# A nanobody against an acyl carrier protein: worked problems at the interface

The target is an acyl carrier protein from Bacillota.

Target sequence, numbered from 1: MFLKLTEQEMTHLRAFLDASEDCEALSEREYVADLYDLDAPLSLDLVFCEEGVRIDGACLLGYDDEMQGYYIDRPVTVAEVVRRALAEAGALPGGA

Starting nanobody sequence, also numbered sequentially from 1: EVQLVESGGGLVQAGGSLRLSCVASGIISRTRTMAWYRQPPGNERDWVATILRSLTGYADSVKGRFTVSRDNAKNTLYLQMNSLEPEDTATYYCWDSRNDIWGQGTLVTVSS

Predicted starting complex, target first:
Amino acid sequence: MFLKLTEQEMTHLRAFLDASEDCEALSEREYVADLYDLDAPLSLDLVFCEEGVRIDGACLLGYDDEMQGYYIDRPVTVAEVVRRALAEAGALPGGA
Amino acid sequence: EVQLVESGGGLVQAGGSLRLSCVASGIISRTRTMAWYRQPPGNERDWVATILRSLTGYADSVKGRFTVSRDNAKNTLYLQMNSLEPEDTATYYCWDSRNDIWGQGTLVTVSS
Repeated sequence: MFLKLTEQEMTHLRAFLDASEDCEALSEREYVADLYDLDAPLSLDLVFCEEGVRIDGACLLGYDDEMQGYYIDRPVTVAEVVRRALAEAGALPGGA
Repeated sequence: EVQLVESGGGLVQAGGSLRLSCVASGIISRTRTMAWYRQPPGNERDWVATILRSLTGYADSVKGRFTVSRDNAKNTLYLQMNSLEPEDTATYYCWDSRNDIWGQGTLVTVSS
């Protein structure tokens, strides 16, 4: 799954990921991102490329009160779901 | 580029167990989503279980009976199926989100 982004969007996204305690750089281009503060929390694995990001993993999360932990509610198969979540989290330029 | 090959299917009596394997031809990273789906005879393909890093999730119909796991050193995704029921009869497919590819499937038949 691939999310096409402008250079401005990729610069903003990288700055967001680098600043977040719930995100981790695994390499120069690979990131793990957990976006908990959303209406639909999301877990992501993404790789920066020349024209956007490759989404290696994307899952909607549910929370289990008894286990007090997150679980996978379902996999994400549509890149637009990822784009909306990133926009909602403030990871993409506003109004742009 | 990456191929997925499922195995471990077969005929089993109700209440029995099977372990399915899905071997990838390329390196499997813990940072990609992998899933099991199943297609019952004459029906659509249904989601069964998903793994991403240490997170897992299951369809309600299999929760508590099936366990998904991954061995990255062996490039293999597993599905442990316990307490099998006739309605679990299906062709089981492995899926890799990174390349959006499917295996060819392995048939599981549960007899009463």

All the structures here, and all the gains, losses and neutral results, are computed estimates, not measurements.

## CDR3, beside D56 of the target

Problem (trial 1). The first mutation is R98H. In the starting design, binder R98 packs against target D56 and forms a salt bridge with it, although target R54, also positive, is close by. True or false: with R98H, the binder is predicted to bind the target less well than the parent sequence.

Solution. True; binding is predicted to be worse, and R98 stays. The model gives no trustworthy placement for H98, so its contacts can't be read. Histidine is shorter than arginine and mostly uncharged at neutral pH, so it probably makes a poorer partner for D56.

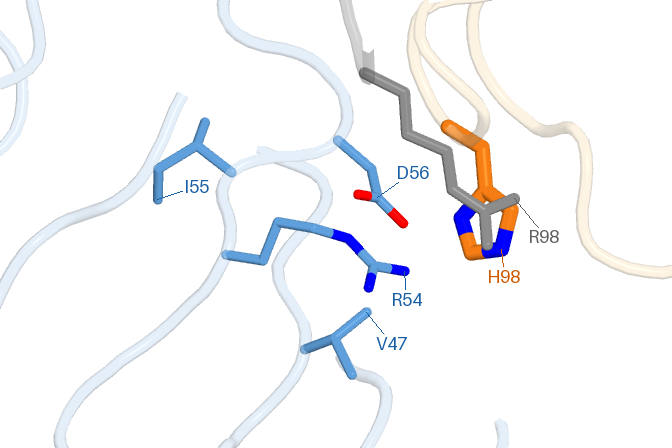
R98H in close-up, with the old side chain in gray, the new one in orange and target residues V47, R54, I55 and D56 in blue. Only one of the repeated predictions is pictured each time, with dashes for its possible hydrogen bonds; some don't hold up in repeat predictions, and the text doesn't count them.

Problem (trial 2). N99D changes the residue next to R98. N99 has no lasting contact with the target. Does N99D weaken the predicted interaction between binder and target?

Solution. No, the interaction is predicted to tighten, and D99 joins the parent sequence. D99 makes no lasting contact either. The changes are elsewhere: binder T50 now packs on target P75, and the backbone of R98 hydrogen-bonds with the backbone of target M1. These may contribute, but the contacts don't show how D99 brings them about.

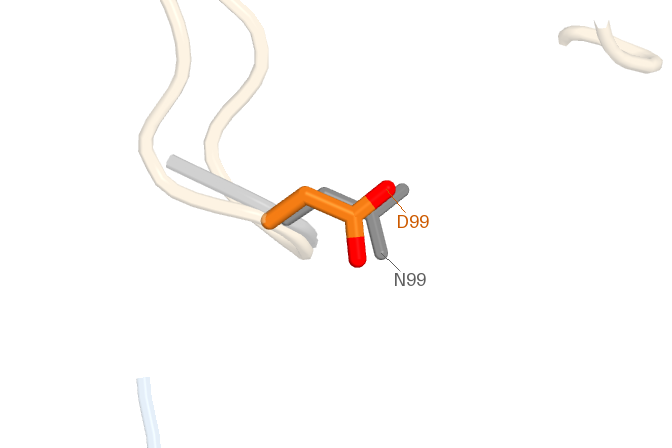
N99D in close-up, where no target residue is close enough to be drawn.

## CDR1, near D45 of the target

Problem (trial 3). R30S replaces a long, positive side chain with a small, neutral one. R30 only grazes target D45. How would you describe the predicted impact of R30S on binding?

Solution. Positive, most likely: the predicted improvement is a plain one, and S30 is carried forward. S30 has no lasting contact of its own. Binder L55 now packs on target Y70 and D100 on M1, while T33 loses C59, T50 loses P75 and L52 loses S43. With contacts both won and lost, the cause stays open; at most, R30's weak touch on D45 seems to have been worth little.

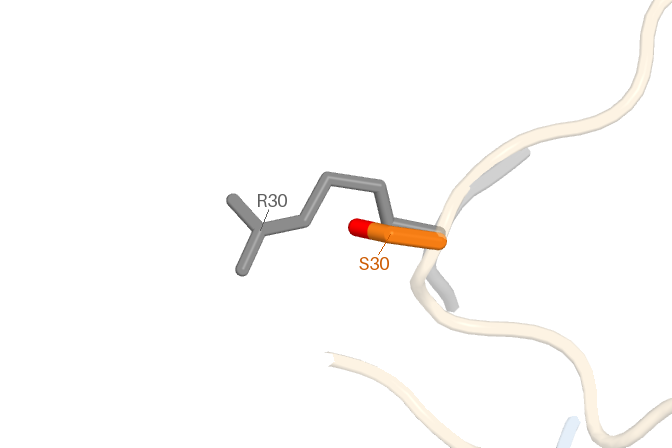
R30S in close-up, where no target residue is close enough to be drawn.

## CDR2, against Y70 and I72 of the target

Problem (trial 4). L55R puts a long, charged side chain where a greasy one was. L55 packs on target Y70 and I72. Rate L55R as a modification to the binder's predicted binding.

Solution. Harmful, most likely, and by a large margin, so L55 stays. No reliable pose emerges for R55. A likely reason is that arginine's charge is a poor substitute for leucine beside the hydrophobic I72 and the aromatic ring of Y70.

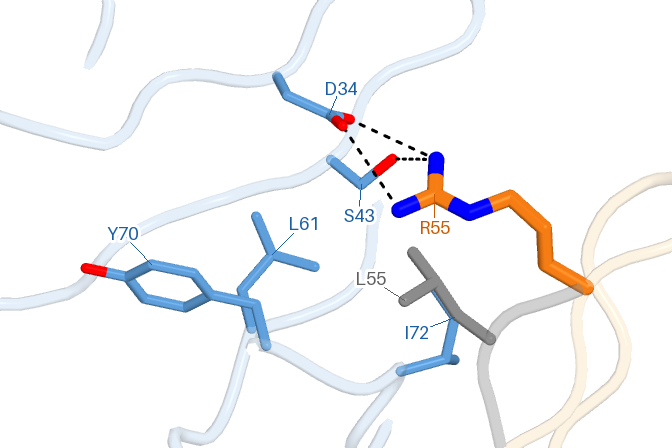
L55R in close-up, with target residues D34, S43, L61, Y70 and I72.

Problem (trial 5). G57F gives a large aromatic side chain to a position that had none. Binder G57 makes only slight contact with target I72. Explain whether the G57F variant is predicted to gain or lose affinity for the target compared with the parent sequence.

Solution. It is predicted to lose a great deal of affinity, and G57 is kept. The model isn't confident where F57 sits. The simplest inference is that there is little room here for such a bulky group.

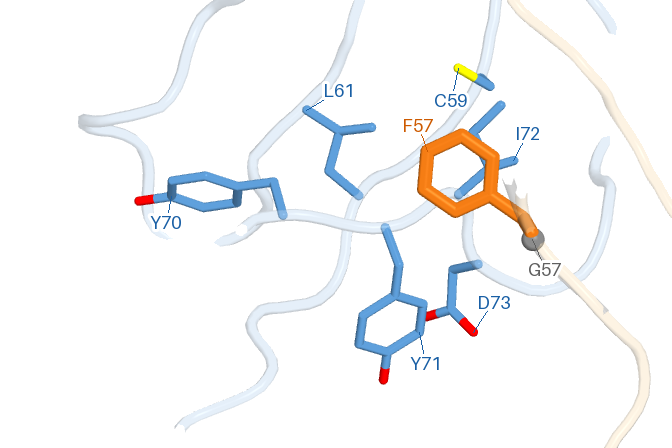
G57F in close-up, laid onto the earlier design's pose, with target residues C59, L61, Y70, Y71, I72 and D73.

Problem (trial 6). G57N tests the same glycine, with its slight contact to I72, using a smaller, polar side chain. Determine whether the G57N variant is predicted to retain, exceed or fall short of the binding of the parent sequence.

Solution. It falls far short of it in the prediction, and G57 stays again. N57 has no dependable pose. Since a polar side chain does as badly as an aromatic one, the trouble may be having any sizeable side chain here at all.

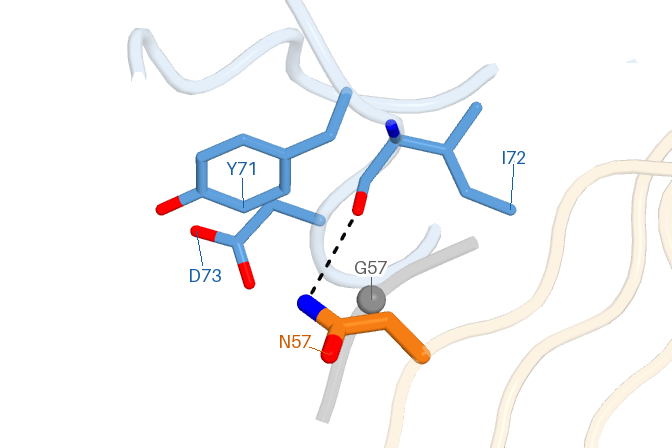
G57N in close-up, with target residues Y71, I72 and D73.

## CDR3, between M1, R54 and D56 of the target

Problem (trial 7). R98K keeps the positive charge but changes the group that carries it. In the current parent, R98 packs on and salt-bridges target D56, shares a backbone-backbone hydrogen bond with M1, and sits near the like charge of R54. True or false: with R98K, the binder is predicted to bind the target just as well as the parent sequence.

Solution. False; it is predicted to bind less well, and R98 stays. K98 still packs on D56 and is still near R54, but the salt bridge and the M1 hydrogen bond are gone, as is the packing of D100 on M1. L52 gains packing on C59, and R53 a hydrogen bond to S43. Losing the salt bridge probably costs more than these gains return.

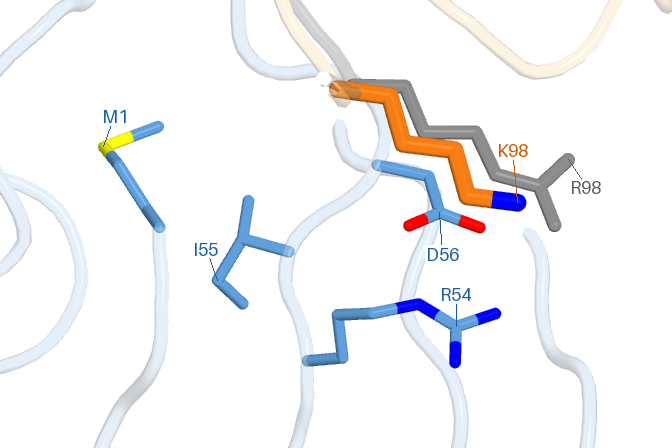
R98K in close-up, with target residues M1, R54, I55 and D56.

Problem (trial 8). R98V removes the charge from the same arginine, and with it any chance of a salt bridge to D56. Does R98V weaken the predicted interaction between binder and target?

Solution. Yes, it is predicted to weaken it, and R98 remains. V98 packs on D56 and no longer sits as a like charge beside R54, but it also loses the salt bridge and the M1 hydrogen bond. L52 gains S43 and C59, and R53 a hydrogen bond to S43; L55 loses Y70 and D100 loses M1. Relief from R54 apparently doesn't make up for losing the attraction to D56.

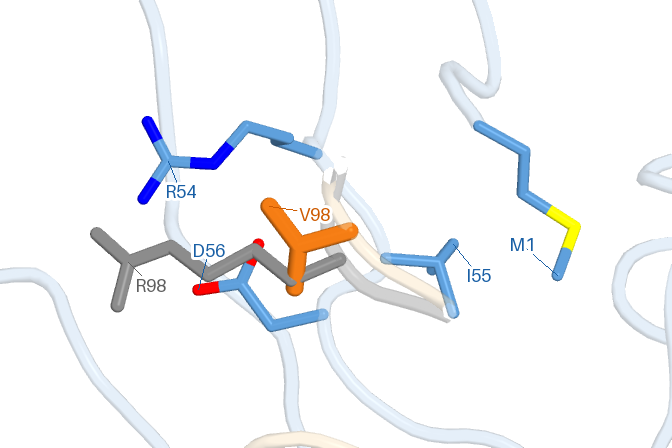
R98V in close-up, with target residues M1, R54, I55 and D56.

## CDR2 and CDR1, around S43, D45 and G57 of the target

Problem (trial 9). L52A trims a leucine that packs on target G57. How would you describe the predicted impact of L52A on binding?

Solution. Negative, most likely, and strongly so; L52 is kept. A52 only skims S43 and I72, and the whole pose shifts. T33 gives up its hydrogen bonds to D56 and A58, T31 loses its packing on D45, and T33 and S97 hydrogen-bond to D45 instead. Alanine is probably too small to hold the original arrangement.

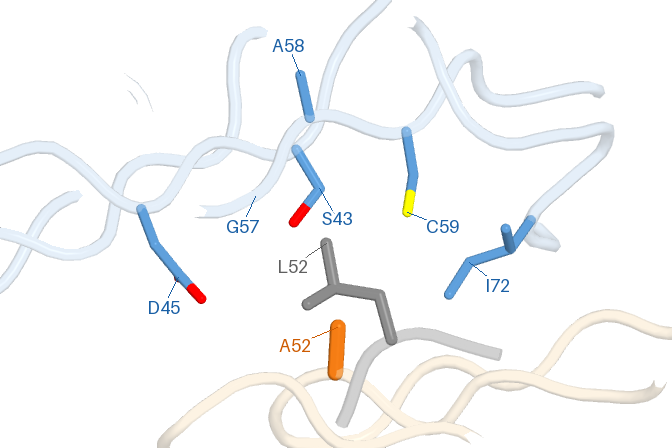
L52A in close-up, with target residues S43, D45, G57, A58, C59 and I72.

Problem (trial 10). T31N swaps one uncharged polar residue for another. T31 packs on target D45. Rate T31N as a modification to the binder's predicted binding.

Solution. Neutral, most likely. The parent sequence is unchanged and keeps T31. N31 packs on D45 just as threonine does, which fits the similar polarity of the two side chains.

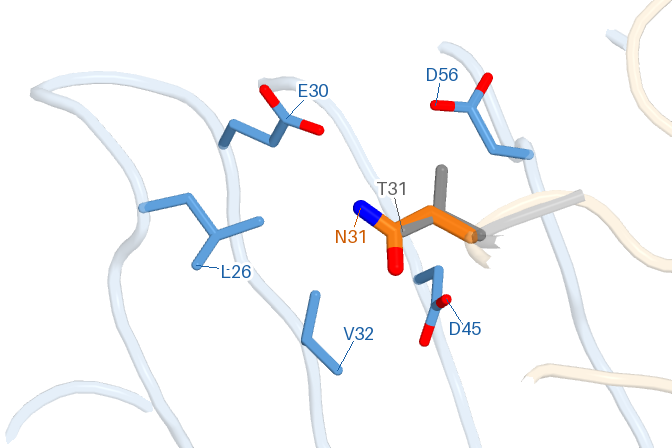
T31N in close-up, with target residues L26, E30, V32, D45 and D56.

Problem (trial 11). L52Y returns to the leucine that packs on G57, this time with a larger, aromatic replacement. Explain whether the L52Y variant is predicted to gain or lose affinity for the target compared with the parent sequence.

Solution. It is predicted to lose much of its affinity, so L52 stays. Yet Y52 touches more of the target: it packs on S43, L44, D45, G57 and C59, and its side chain hydrogen-bonds to the backbone of D45. T33 also gains C59, T50 gains P75 and W95 gains T77, while L55 loses Y70 and D100 loses M1. The contacts alone don't explain so large a drop; the cost of fitting the bigger ring may be part of it.

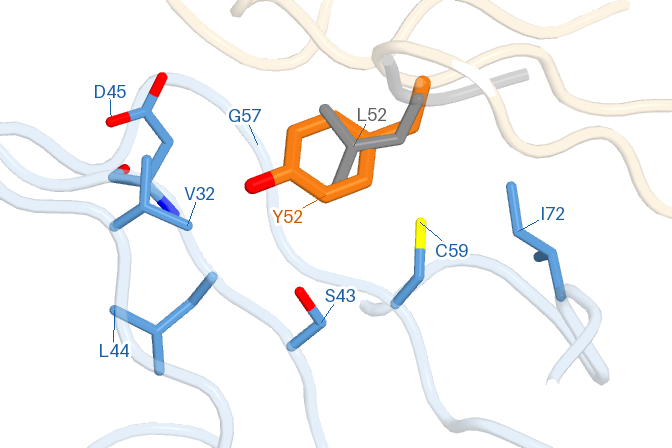
L52Y in close-up, with target residues V32, S43, L44, D45, G57, C59 and I72.

## CDR3, facing D56 of the target again

Problem (trial 12). R98Y offers a neutral aromatic ring in place of the arginine that salt-bridges D56 and bonds to M1 through its backbone. Determine whether the R98Y variant is predicted to retain, exceed or fall short of the binding of the parent sequence.

Solution. It is expected to fall far short, and R98 is retained. Y98 can't be placed with confidence. Like valine, tyrosine has no charge to offer D56; why it is predicted to do even worse than valine isn't clear.

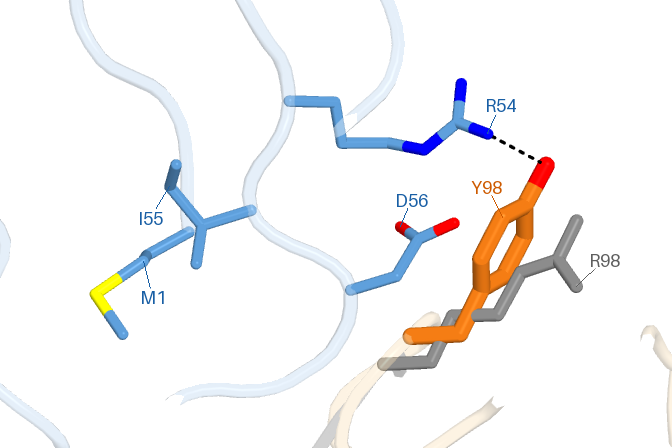
R98Y in close-up, with target residues M1, R54, I55 and D56.

Problem (trial 13). R98D reverses the charge at this position, next to target D56 and near R54. True or false: with R98D, the binder is predicted to bind the target better than the parent sequence.

Solution. False; it is predicted to bind far less well, and R98 stays. The pose of D98 is not reliable. Two negative groups repel, so D98 and D56 are probably a bad match, even with R54 nearby.

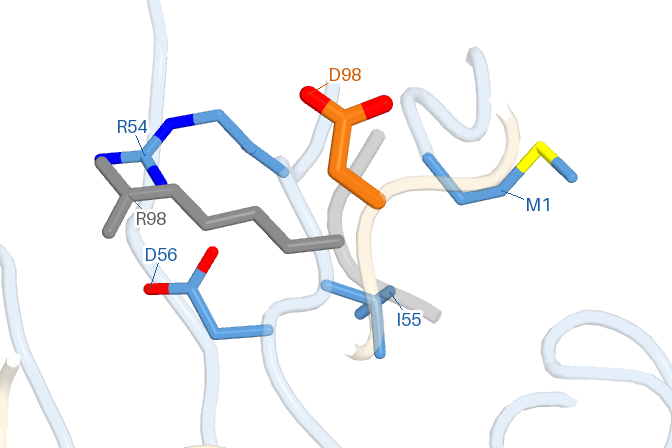
R98D in close-up, with target residues M1, R54, I55 and D56.

Problem (trial 14). S97R replaces a small serine whose side chain hydrogen-bonds to the backbone of target D56. Does S97R weaken the predicted interaction between binder and target?

Solution. Yes, it is predicted to weaken it severely, and S97 is kept. R97 has no trustworthy position in the model. A long, charged side chain is probably hard to accommodate in serine's place.

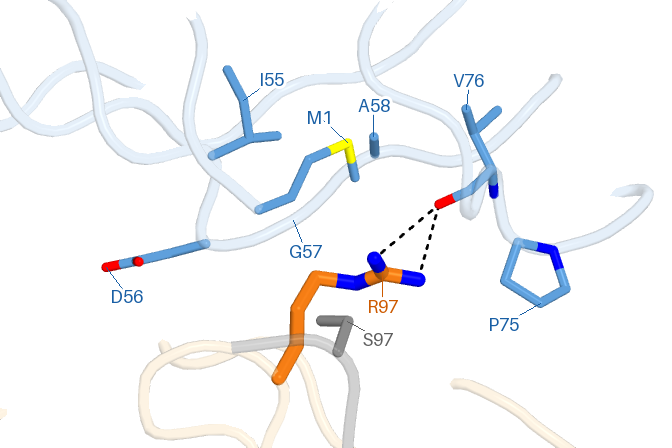
S97R in close-up, with target residues M1, I55, D56, G57, A58, P75 and V76.

## CDR1 and CDR3, along D56 and A58 of the target

Problem (trial 15). T33K alters a threonine that shares a backbone-backbone hydrogen bond with target D56 and uses its side chain to hydrogen-bond to the backbone of A58. How would you describe the predicted impact of T33K on binding?

Solution. Negative, most likely, and by a wide margin; T33 remains. The model doesn't settle on a pose for K33. Lysine is much longer than threonine and charged, so it probably can't take over threonine's compact role.

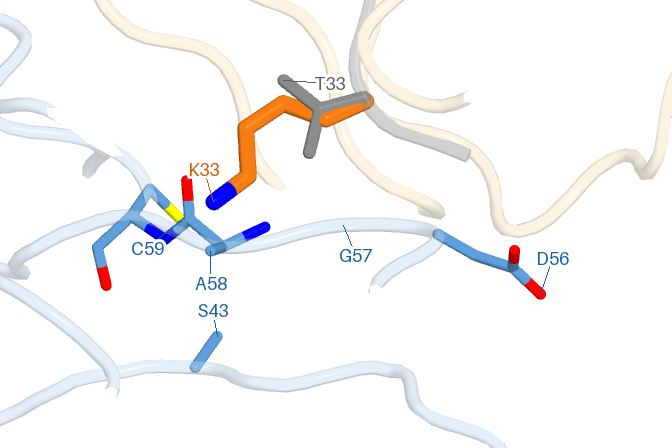
T33K in close-up, laid onto the earlier design's pose, with target residues S43, D56, G57, A58 and C59.

Problem (trial 16). D99N puts back the asparagine of the starting design, now with S30 in place. D99 just brushes target M1. Rate D99N as a modification to the binder's predicted binding.

Solution. Harmful, most likely, with a large predicted loss, so D99 stays. N99 has no lasting contact, and D100 loses M1, though T50 gains P75, L52 gains C59 and R53 a hydrogen bond to S43. Aspartate's negative charge seems to matter here, but the contacts don't show how.

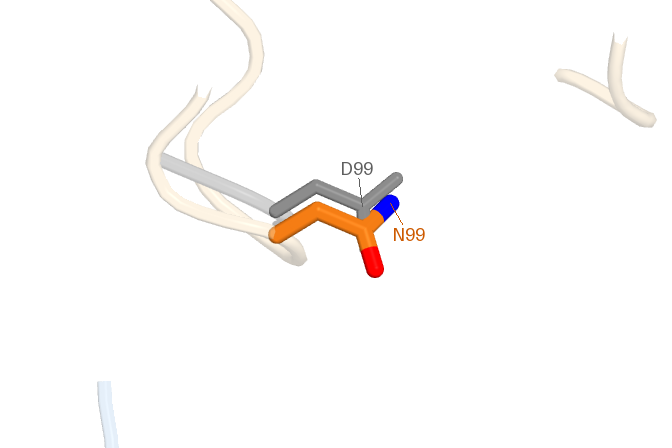
D99N in close-up, where no target residue is close enough to be drawn.

Problem (trial 17). S97L replaces the serine that hydrogen-bonds to the backbone of D56 with a larger, hydrophobic residue. Explain whether the S97L variant is predicted to gain or lose affinity for the target compared with the parent sequence.

Solution. It is predicted to gain a great deal of affinity, and L97 is carried forward. The hydrogen bond is lost, but L97 packs on I55, D56, A58 and V78. Hydrophobic contact with I55, A58 and V78 probably outweighs the lost bond.

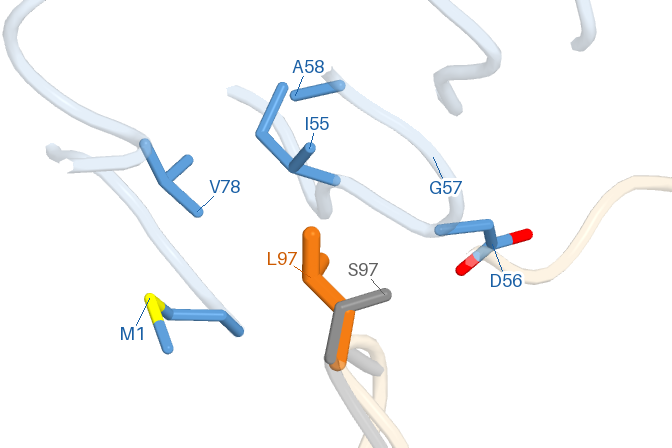
S97L in close-up, with target residues M1, I55, D56, G57, A58 and V78.

## The best design and what the target wants

The best design carries R30S, N99D and S97L, and is predicted to bind far better than the starting one.

Final nanobody sequence: EVQLVESGGGLVQAGGSLRLSCVASGIISSTRTMAWYRQPPGNERDWVATILRSLTGYADSVKGRFTVSRDNAKNTLYLQMNSLEPEDTATYYCWDLRDDIWGQGTLVTVSS

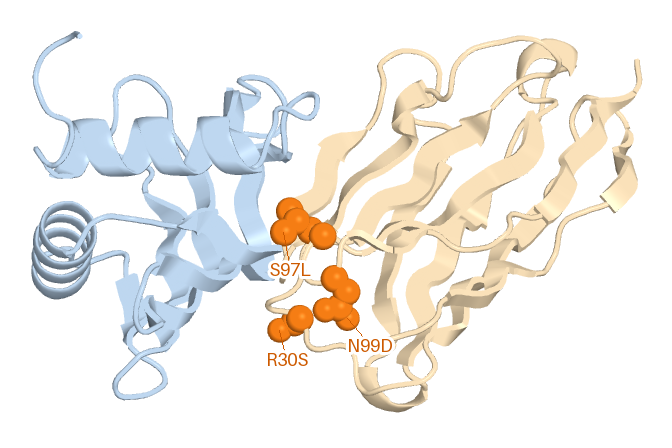
The whole final complex, with the target in pale blue, the binder in pale orange and the side chains that differ from the start as orange spheres.

The predictions favor a hydrophobic residue at position 97, where leucine meets I55, A58 and V78; arginine there is predicted to be very costly. Next to it, position 98 calls for arginine, which pairs with D56. Every replacement tried is predicted to be worse, even lysine, with tyrosine and aspartate the worst. Position 99 favors aspartate over asparagine, a preference seen in both directions though not explained by contacts.

In CDR2, keep leucine at 52, since both a smaller and a larger side chain are predicted to hurt badly. Keep a hydrophobic residue at 55, against Y70 and I72, where arginine is the only alternative tried. Leave 57 as glycine.

In CDR1, threonine at 33 suits the backbone of D56 and A58, and lysine does not. Position 31 accepts threonine or asparagine beside D45, and position 30 does better with serine than with arginine.

Two cautions apply throughout. A positive charge isn't automatically helpful near this target's acidic residues: it is favored at 98 but not at 30. And more contacts don't guarantee a better prediction, as L52Y shows.